# Reshaping a minibinder against an ArsR-type helix-turn-helix protein

Our site features a tyrosine on a target helix, offering both an aromatic ring to lean on and a hydroxyl for hydrogen bonding. It belongs to an HTH arsR-type domain-containing protein from Paenibacillaceae. Every structure and outcome we will see is a model's prediction, untested by experiment.

The target: MKVLYHPERDDIQLSSVLYALSDPIRLSVVAEMRRSGERPCNYFEVPIAKSTLSHHIRTLREAGVITTRIQGTQRFISVREEDLEARFPGLLNSILEAYEKTQSQEQCAESE

Our starting minibinder, 73 residues long: SKSKKEKAKEYFIKVGKEYGPKALKEAIEEFLEENALKALKEKSQEKIEFVLDLLQFYNYLENNGFSFFNFSS

This is the structural model for those sequences.
């Protein structure tokens, strides 16, 4: 029995994808992967505990938003863009566009 | 007059108060799914922004255990 679950393309459910993208931390991880591509899991530096980040990654994975590639001792994650586009054309891009709009309005002075 | 998102949130609060948090969760999820599909079919970015706002509302509800006590603060 596998510890890691990834739904097949045809089993990706819209409700699960929407739930996975409902959290700001999960949205930020997905947005970053779209910009930077495949990354090792320890790449993401978010202001949360590592166990909480692992839970977010699991939620994204089990919804079918991301996939995991294991190479040696490293786990690399990336967005399942082709599968999501095939299942829900335009969904991910539109949600991320809406998300980025809110982020540009809320950026702190620190980004100067 | 009340906006579409304000009317939707008021409806969901009533569902939660009358039928409990499980019914509220299911109602919001169904509503979000329907509106996301409609937004994609219509290619309406405005409707996607509406869906994202409701997703964030859903996330807030979940973080508070779908409690209704604090919605009207």
């Amino acid at each position: 029995m596998k510890v890691l679950y990834h739904p097949e393309r045809d089993d990706i459910q819209l409700s699960s994808v929407l739930y996975a993208l409902s959290d700001p931390i999960r949205l930020s991880v997905v947005a970053e992967m779209r910009r930077s591509g495949e990354r090792p899991c320890n790449y993401f530096e978010v202001p949360i505990a590592k166990s909480t980040l692992s839970h977010h990654i699991r939620t994204l994975r089990e919804a079918g938003v991301i996939t995991t590639r294991i190479q040696g001792t490293q786990r690399f994650i990336s967005v399942r863009e082709e599968d999501l586009e095939a299942r829900f054309p335009g969904l991910l891009n539109s949600i991320l566009e809406a998300y980025e709009k809110t982020q540009s309005q809320e950026q702190c002075a620190e980004s100067e | 007059s009340k906006s579409k998102k304000e009317k939707a949130k008021e409806y969901f609060i009533k569902v939660g108060k009358e039928y409990g948090p499980k019914a509220l969760k299911e109602a919001i999820e169904e509503f979000l799914e329907e509106n996301a599909l409609k937004a994609l079919k219509e290619k309406s970015q405005e409707k996607i922004e509406f869906v994202l706002d409701l997703l964030q509302f859903y996330n807030y509800l979940e973080n508070n255990g779908f409690s209704f006590f604090n919605f009207s603060s």

That tyrosine is the target's Tyr19, in a stretch running from Leu14 to Leu27. A second stretch, Pro89 to Thr102, completes the site. The binder meets both with its helices 2 and 3. All substitutions are in the binder, and each step is made on, and compared with, the current lead, initially the starting design.

## Step 1: Glu33→Arg + Ala36→Glu + Leu40→Ser + Asn59→Asp

In this variant, predicted recognition of the target is far poorer than in the current lead. No reliable complex emerges, so we reason from the old contacts. Ala36 rests on target Leu18, and Leu40 on Gly90 and Leu91, so polar replacements may spoil a greasy surface. Asp59 would also bring negative charge beside target Asp23.

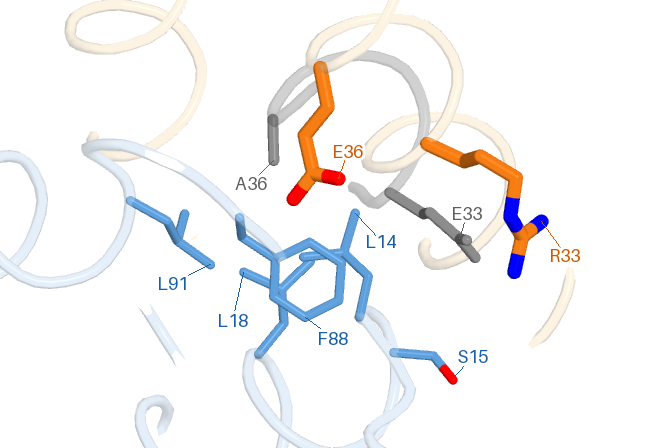
Glu33→Arg + Ala36→Glu overlaid on the earlier pose near Leu14, Ser15 and Leu18, with old side chains gray, new ones orange and target residues blue. Each close-up shows one of several predicted models, with close polar atoms joined by dashes; some don't hold up in repeat predictions, and the text doesn't count them.

## Step 2: Leu37→Trp + Leu40→Phe + Leu52→Val + Gln56→Arg

Under these substitutions, modelled binding is much worse, again without a trustworthy placement. Leu37 and Leu40 cover target Leu14 and Leu91, where large rings may not fit. Valine shortens Leu52, which lies against target Ala98 and Tyr99. We cannot separate these effects.

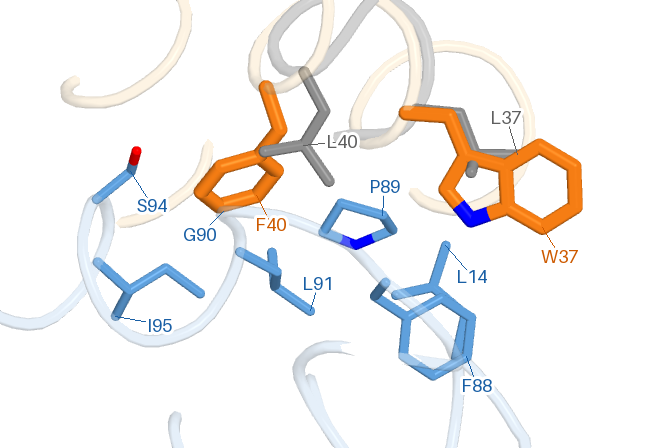
Leu40→Phe + Leu37→Trp overlaid on the earlier pose, with target Leu14, Gly90 and Leu91.

## Step 3: Leu32→Glu + Glu33→Gln + Glu49→Gln + Leu52→Asn

Here we examine a largely polar set. Predicted binding is sharply diminished, and the pose is uncertain. Gln49 cannot keep the salt bridge to target Lys101, while Asn52 puts an amide where leucine made a nonpolar contact. Either could be costly.

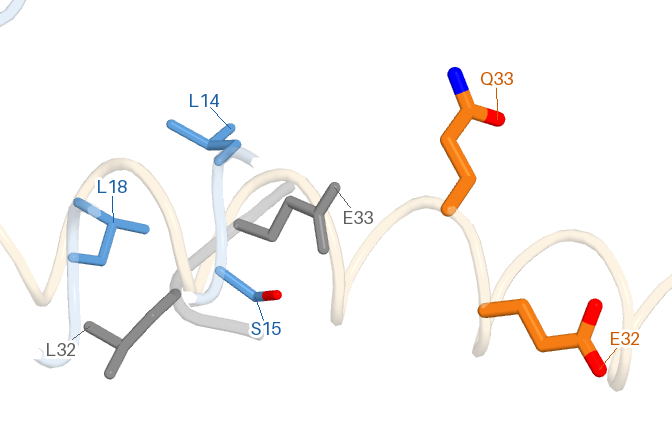
Glu33→Gln + Leu32→Glu overlaid on the earlier pose, beside target Leu14, Ser15 and Leu18.

## Step 4: Ala36→Leu + Glu49→Asp + Leu55→Phe + Tyr58→Lys

Taken together, these appear to disfavor binding strongly in the model, which finds no convincing complex. Ala36 and Leu55 both touch target Leu18, so enlarging both may crowd it. The set also shortens the acid reaching for target Lys101 and removes the ring lying against Tyr19.

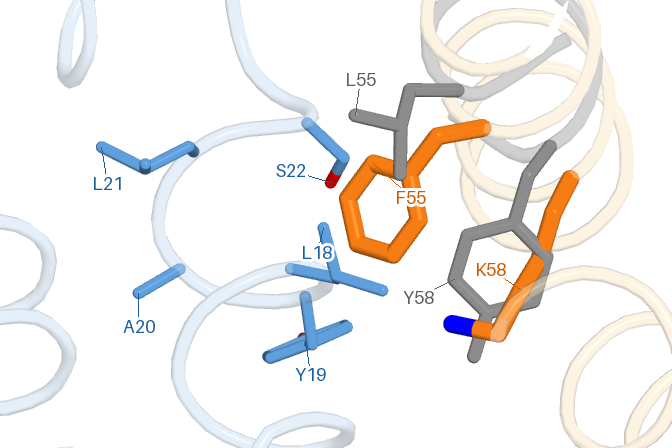
Leu55→Phe + Tyr58→Lys overlaid on the earlier pose, near target Leu18, Tyr19 and Ser22.

## Step 5: Ile48→Met + Gln56→Phe

Introduced into helix 3, this pair gives an improved predicted affinity and becomes the current lead. Met48 keeps isoleucine's contacts with target Ser94 and Ile95. Now look at position 56: glutamine only grazed target Ser22, whereas phenylalanine settles against Ser22, Pro24, Leu27 and Tyr99, linking both stretches of the site. Binder Glu49 also gains packing against Lys101.

A ring covering this mostly nonpolar patch is the likeliest explanation, although neither substitution is tried alone.

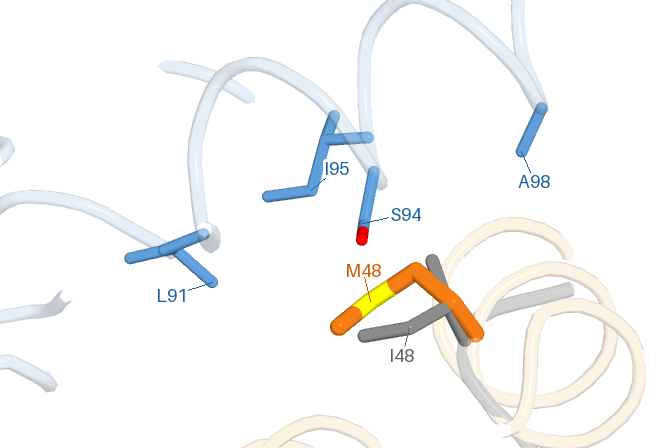
Ile48→Met beside target Leu91, Ser94, Ile95 and Ala98.

## Step 6: Leu37→Val + Gln45→Lys

In this variant, computed recognition roughly equals that of the current lead, which we keep. Valine nearly loses touch with target Leu14. Lys45 trades a hydrogen bond to the backbone of target Ser94 for a salt bridge with Glu97. Gains and losses may cancel, or each may be small.

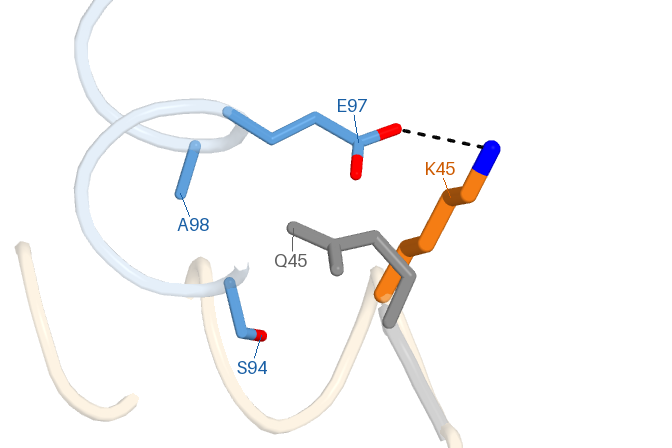
Gln45→Lys with target Ser94, Glu97 and Ala98.

## Step 7: Leu37→Arg + Leu40→Lys + Gln45→Tyr + Leu52→Asn

Under this set, predicted binding is far worse, with no dependable pose. Leucines that covered target Leu14, Leu91 and Tyr99 become charged or polar. Burying such groups means stripping away water, probably with little here to repay the cost.

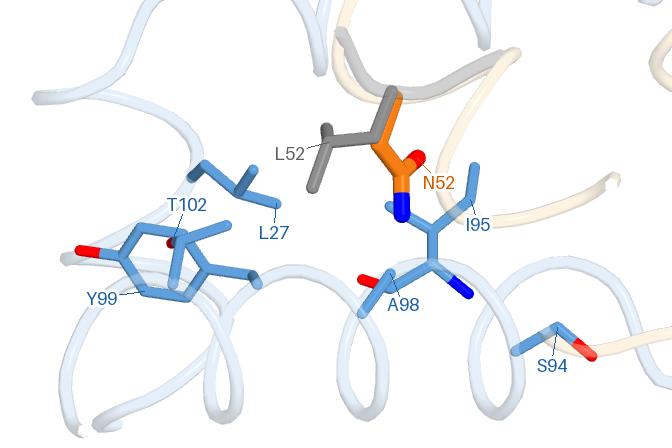
Leu52→Asn overlaid on the earlier pose, near target Ile95, Ala98 and Tyr99.

## Step 8: Leu32→Gln + Gln45→Glu + Glu49→Ile + Leu55→Asp

Here two acids come in and one leaves. Modelled binding is greatly diminished, and the binder cannot be placed with confidence. Asp55 would face target Leu18, Glu45 would approach the like-charged Glu97, and Ile49 cannot pair with Lys101. Any of these might contribute.

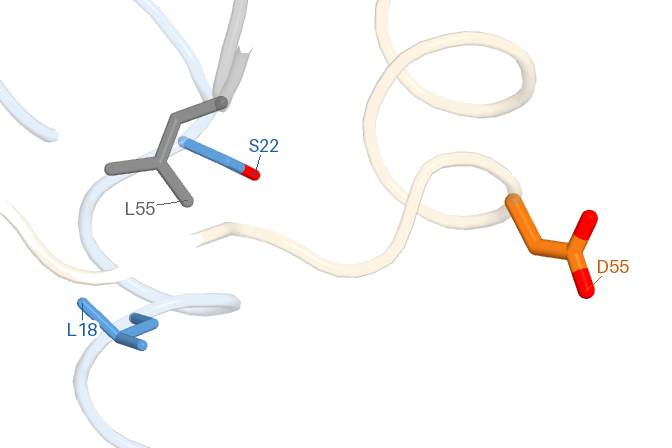
Leu55→Asp overlaid on the earlier pose, beside target Leu18 and Ser22.

## Step 9: Glu33→Leu + Gln45→Leu + Leu52→Phe + Phe56→Ile

As a group, these appear to disfavor predicted binding heavily, leaving the pose unresolved. Greasiness alone does not seem enough. Leucine cannot make Glu33's hydrogen bonds to target Ser15, and positions 52 and 56, which share target Tyr99, both change shape.

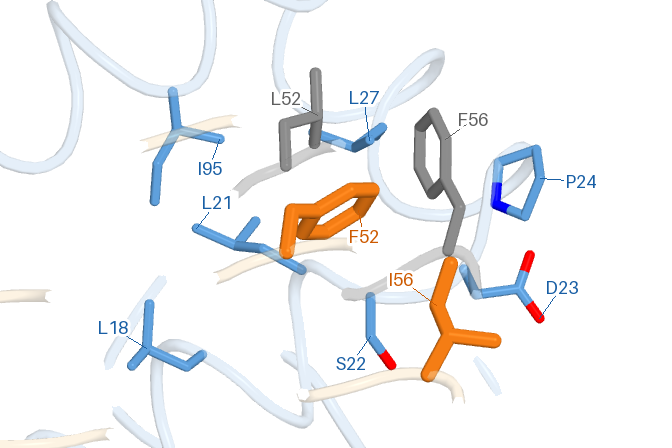
Leu52→Phe + Phe56→Ile near target Ser22, Pro24, Leu27 and Ile95.

## Step 10: Leu32→Met + Glu33→Thr + Gln45→Leu + Asn59→Arg

Introduced together, these give a compromised predicted affinity. Thr33 loses the hydrogen bonds to target Ser15, and Leu45 the one to Ser94, while Met32 remains marginal. Arg59 gives up asparagine's packing on target Ser22 and Asp23 and hydrogen-bonds to Tyr19 and Ser22, but comes close to target Arg26. Repulsion there may outweigh the new bonds.

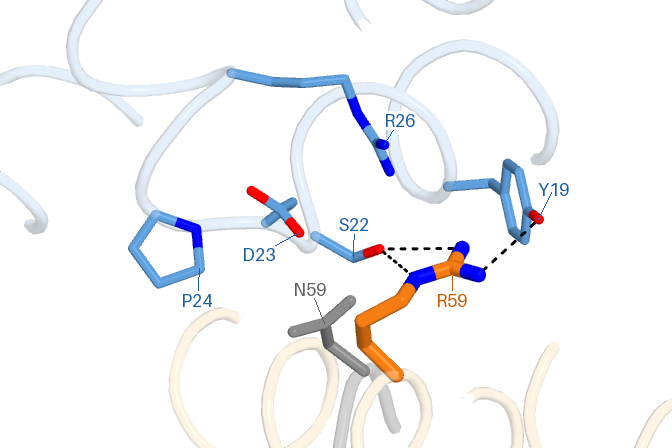
Asn59→Arg with target Tyr19, Ser22, Asp23 and Arg26.

## Step 11: Glu33→Asp + Gln45→Ile

In this variant, predicted recognition is about equal to that of the current lead, which stays. The hydrogen bonds to target Ser15 and Ser94 disappear again, while Ile45 and Met48 pick up contact with Ala98. Those bonds therefore look dispensable, which adds suspicion, without proof, to Arg59 in the previous step.

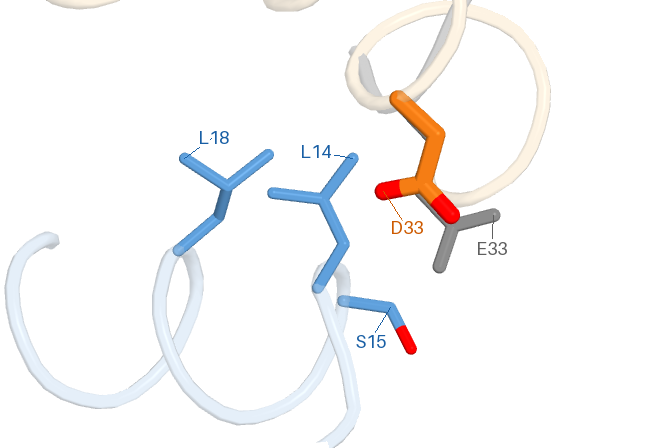
Glu33→Asp beside target Leu14, Ser15 and Leu18.

## Step 12: Ala36→Leu + Leu37→Met + Phe56→Asn + Glu62→Asp

Under these substitutions, computed binding is much worse, and the binder shifts. Asn56 merely brushes target Ser22, abandoning Pro24, Leu27 and Tyr99. Leu36 reaches target Leu91, but Met37 hardly meets Leu14, and binder contacts with Ser15 and Gly90 fall away. Asp62 still hydrogen-bonds to Tyr19. The missing ring and extra bulk at 36 are both plausible causes.

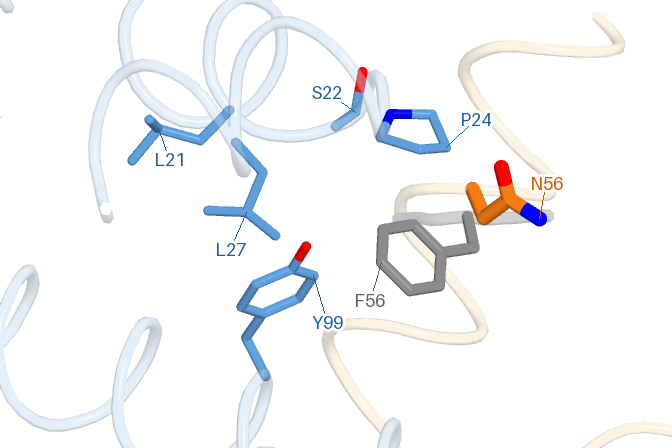
Phe56→Asn with target Ser22, Pro24, Leu27 and Tyr99.

## Step 13: Leu52→Ile + Leu55→Val

Here we examine two conservative-looking substitutions. Predicted binding is severely diminished. Ile52 keeps target Ala98 but exchanges Tyr99 for Ile95, and Val55 no longer reaches Leu18. Elsewhere, binder Ala36 leaves Leu18, Asn59 leaves Asp23, and Glu62 loses its hydrogen bond to Tyr19.

Both newcomers branch close to the backbone, which alters their reach and suits helices less well. Leucine's particular shape seems to matter.

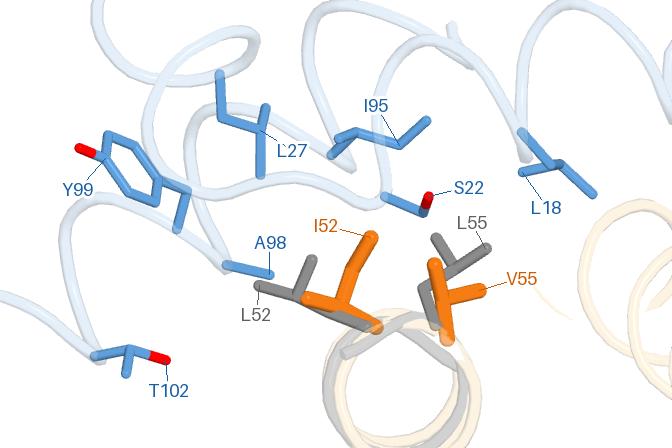
Leu52→Ile + Leu55→Val with target Leu18, Ser22, Ile95, Ala98 and Tyr99.

## Step 14: Glu49→Arg + Leu55→Val

Taken as a pair, these appear to disfavor binding strongly in the model. Charge reversal removes the salt bridge to target Lys101, leaving arginine skimming Ala98, Thr102 and Gln105. Val55 again misses Leu18, and binder Gln45 loses its backbone bond to Ser94. Since the previous step shares Val55, we cannot simply blame the charge.

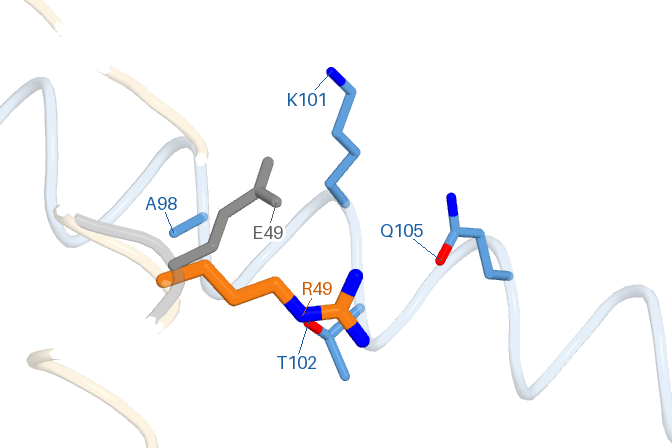
Glu49→Arg near target Ala98, Lys101, Thr102 and Gln105.

## Step 15: Ile28→Met + Lys47→Ile + Tyr58→Met + Ser72→Ala

Introduced into the binder, these give an improved predicted affinity, and the variant becomes the current lead. Positions 28, 47 and 72 make no lasting target contact, before or after. Met58 only grazes target Tyr19 and Ser22, where tyrosine lay against Tyr19. The contacts do not explain this gain; an effect on the binder's own fold is one possibility.

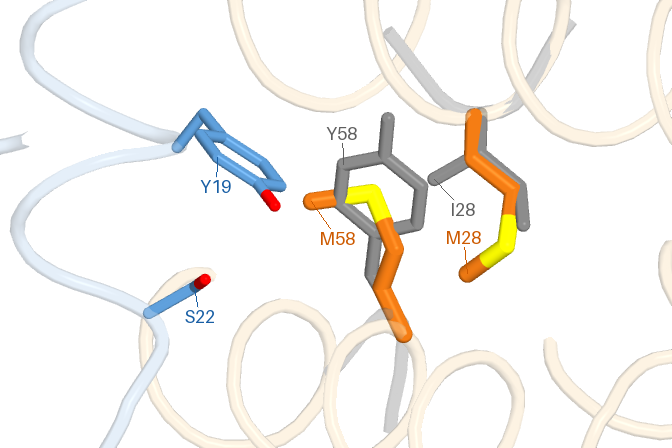
Tyr58→Met + Ile28→Met, with target Tyr19 and Ser22.

## Step 16: Glu49→Gln + Leu55→Arg + Glu62→Met + Asn63→His

In this variant, modelled recognition is far poorer than in the current lead. Gln49 swaps the bridge to target Lys101 for a hydrogen bond to Thr102. Arg55 leaves Leu18 for Tyr19, Met62 loses Tyr19 altogether, and His63 makes no steady contact. Binder Phe56 also slips off Tyr99. The few new contacts apparently cannot compensate.

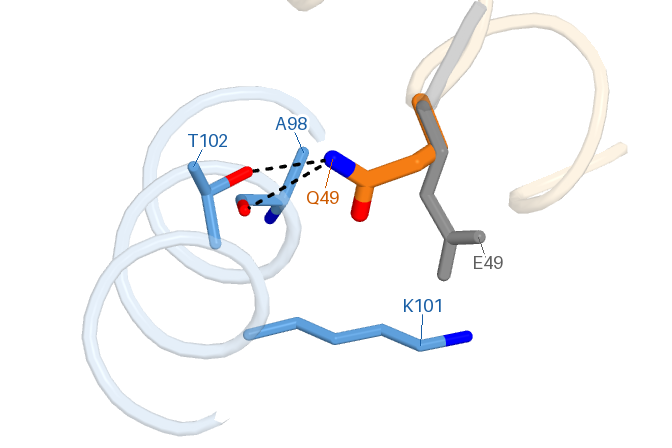
Glu49→Gln beside target Ala98, Lys101 and Thr102.

## Step 17: Glu26→Lys + Tyr60→Phe

Under this pair, predicted binding is essentially unaffected, and we keep the current lead. Neither binder position engages the target steadily in either form, which may be why a reversed charge and a lost hydroxyl pass unnoticed.

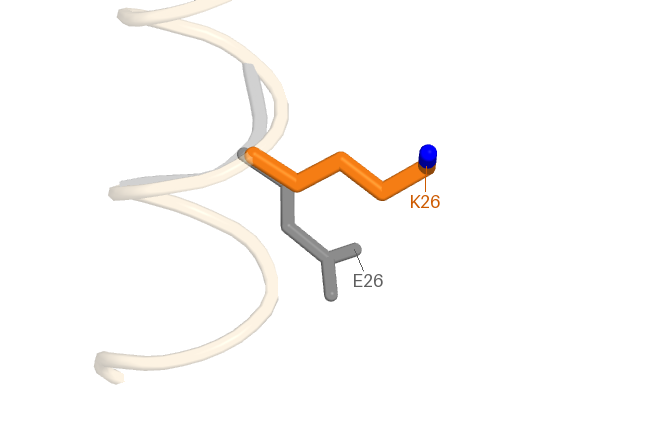
Glu26→Lys, with no target residue close enough to draw.

## Step 18: Leu40→Ile + Ser67→Asp

Here we examine a helix 2 substitution and one in a loop. Computed binding is about the same, so neither is carried forward. Ile40 lets go of target Gly90 but keeps Leu91, perhaps the contact that counts. Position 67 stays clear of the target.

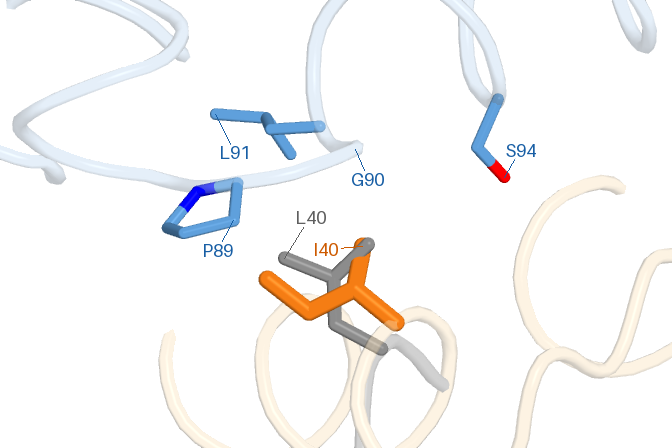
Leu40→Ile with target Pro89, Gly90, Leu91 and Ser94.

## What this target asks of a binder

The best design comes from step 15 and carries Ile28→Met + Lys47→Ile + Ile48→Met + Gln56→Phe + Tyr58→Met + Ser72→Ala. It is predicted to bind far better than the start, with a confidently modelled interface.

Its sequence: SKSKKEKAKEYFIKVGKEYGPKALKEAMEEFLEENALKALKEKSQEIMEFVLDLLFFMNYLENNGFSFFNFAS

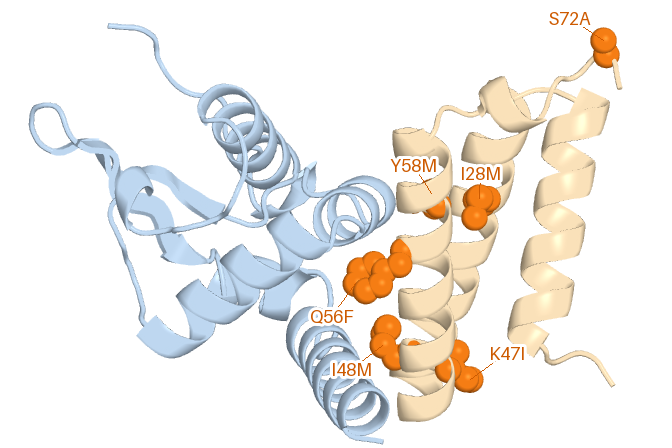
The final complex, target pale blue and binder pale orange, with side chains that differ from the start as orange spheres.

The predictions favor a closely fitted nonpolar core on helix 3: phenylalanine at 56 against target Pro24, Leu27 and Tyr99, leucine at 52 against Ala98 and Tyr99, leucine at 55 against Leu18, and methionine at 48 against Ile95. On helix 2, they favor a small residue at 36 and medium aliphatic ones at 37 and 40, facing target Leu18, Leu14 and Leu91 respectively.

Around that core, the favored designs keep Glu49 paired with target Lys101, Glu62 hydrogen-bonded to Tyr19, and a neutral Asn59 beside Ser22 and Asp23. Positions 33 and 45 look more forgiving, and 58 need not be aromatic.

Because the substitutions came in groups, the warnings are inferences. The predictions argue against polar or charged groups in the core, added bulk at 36, large rings at 37 and 40, positive charge near target Arg26, and replacing Phe56, Leu52 or Leu55, even with another greasy side chain.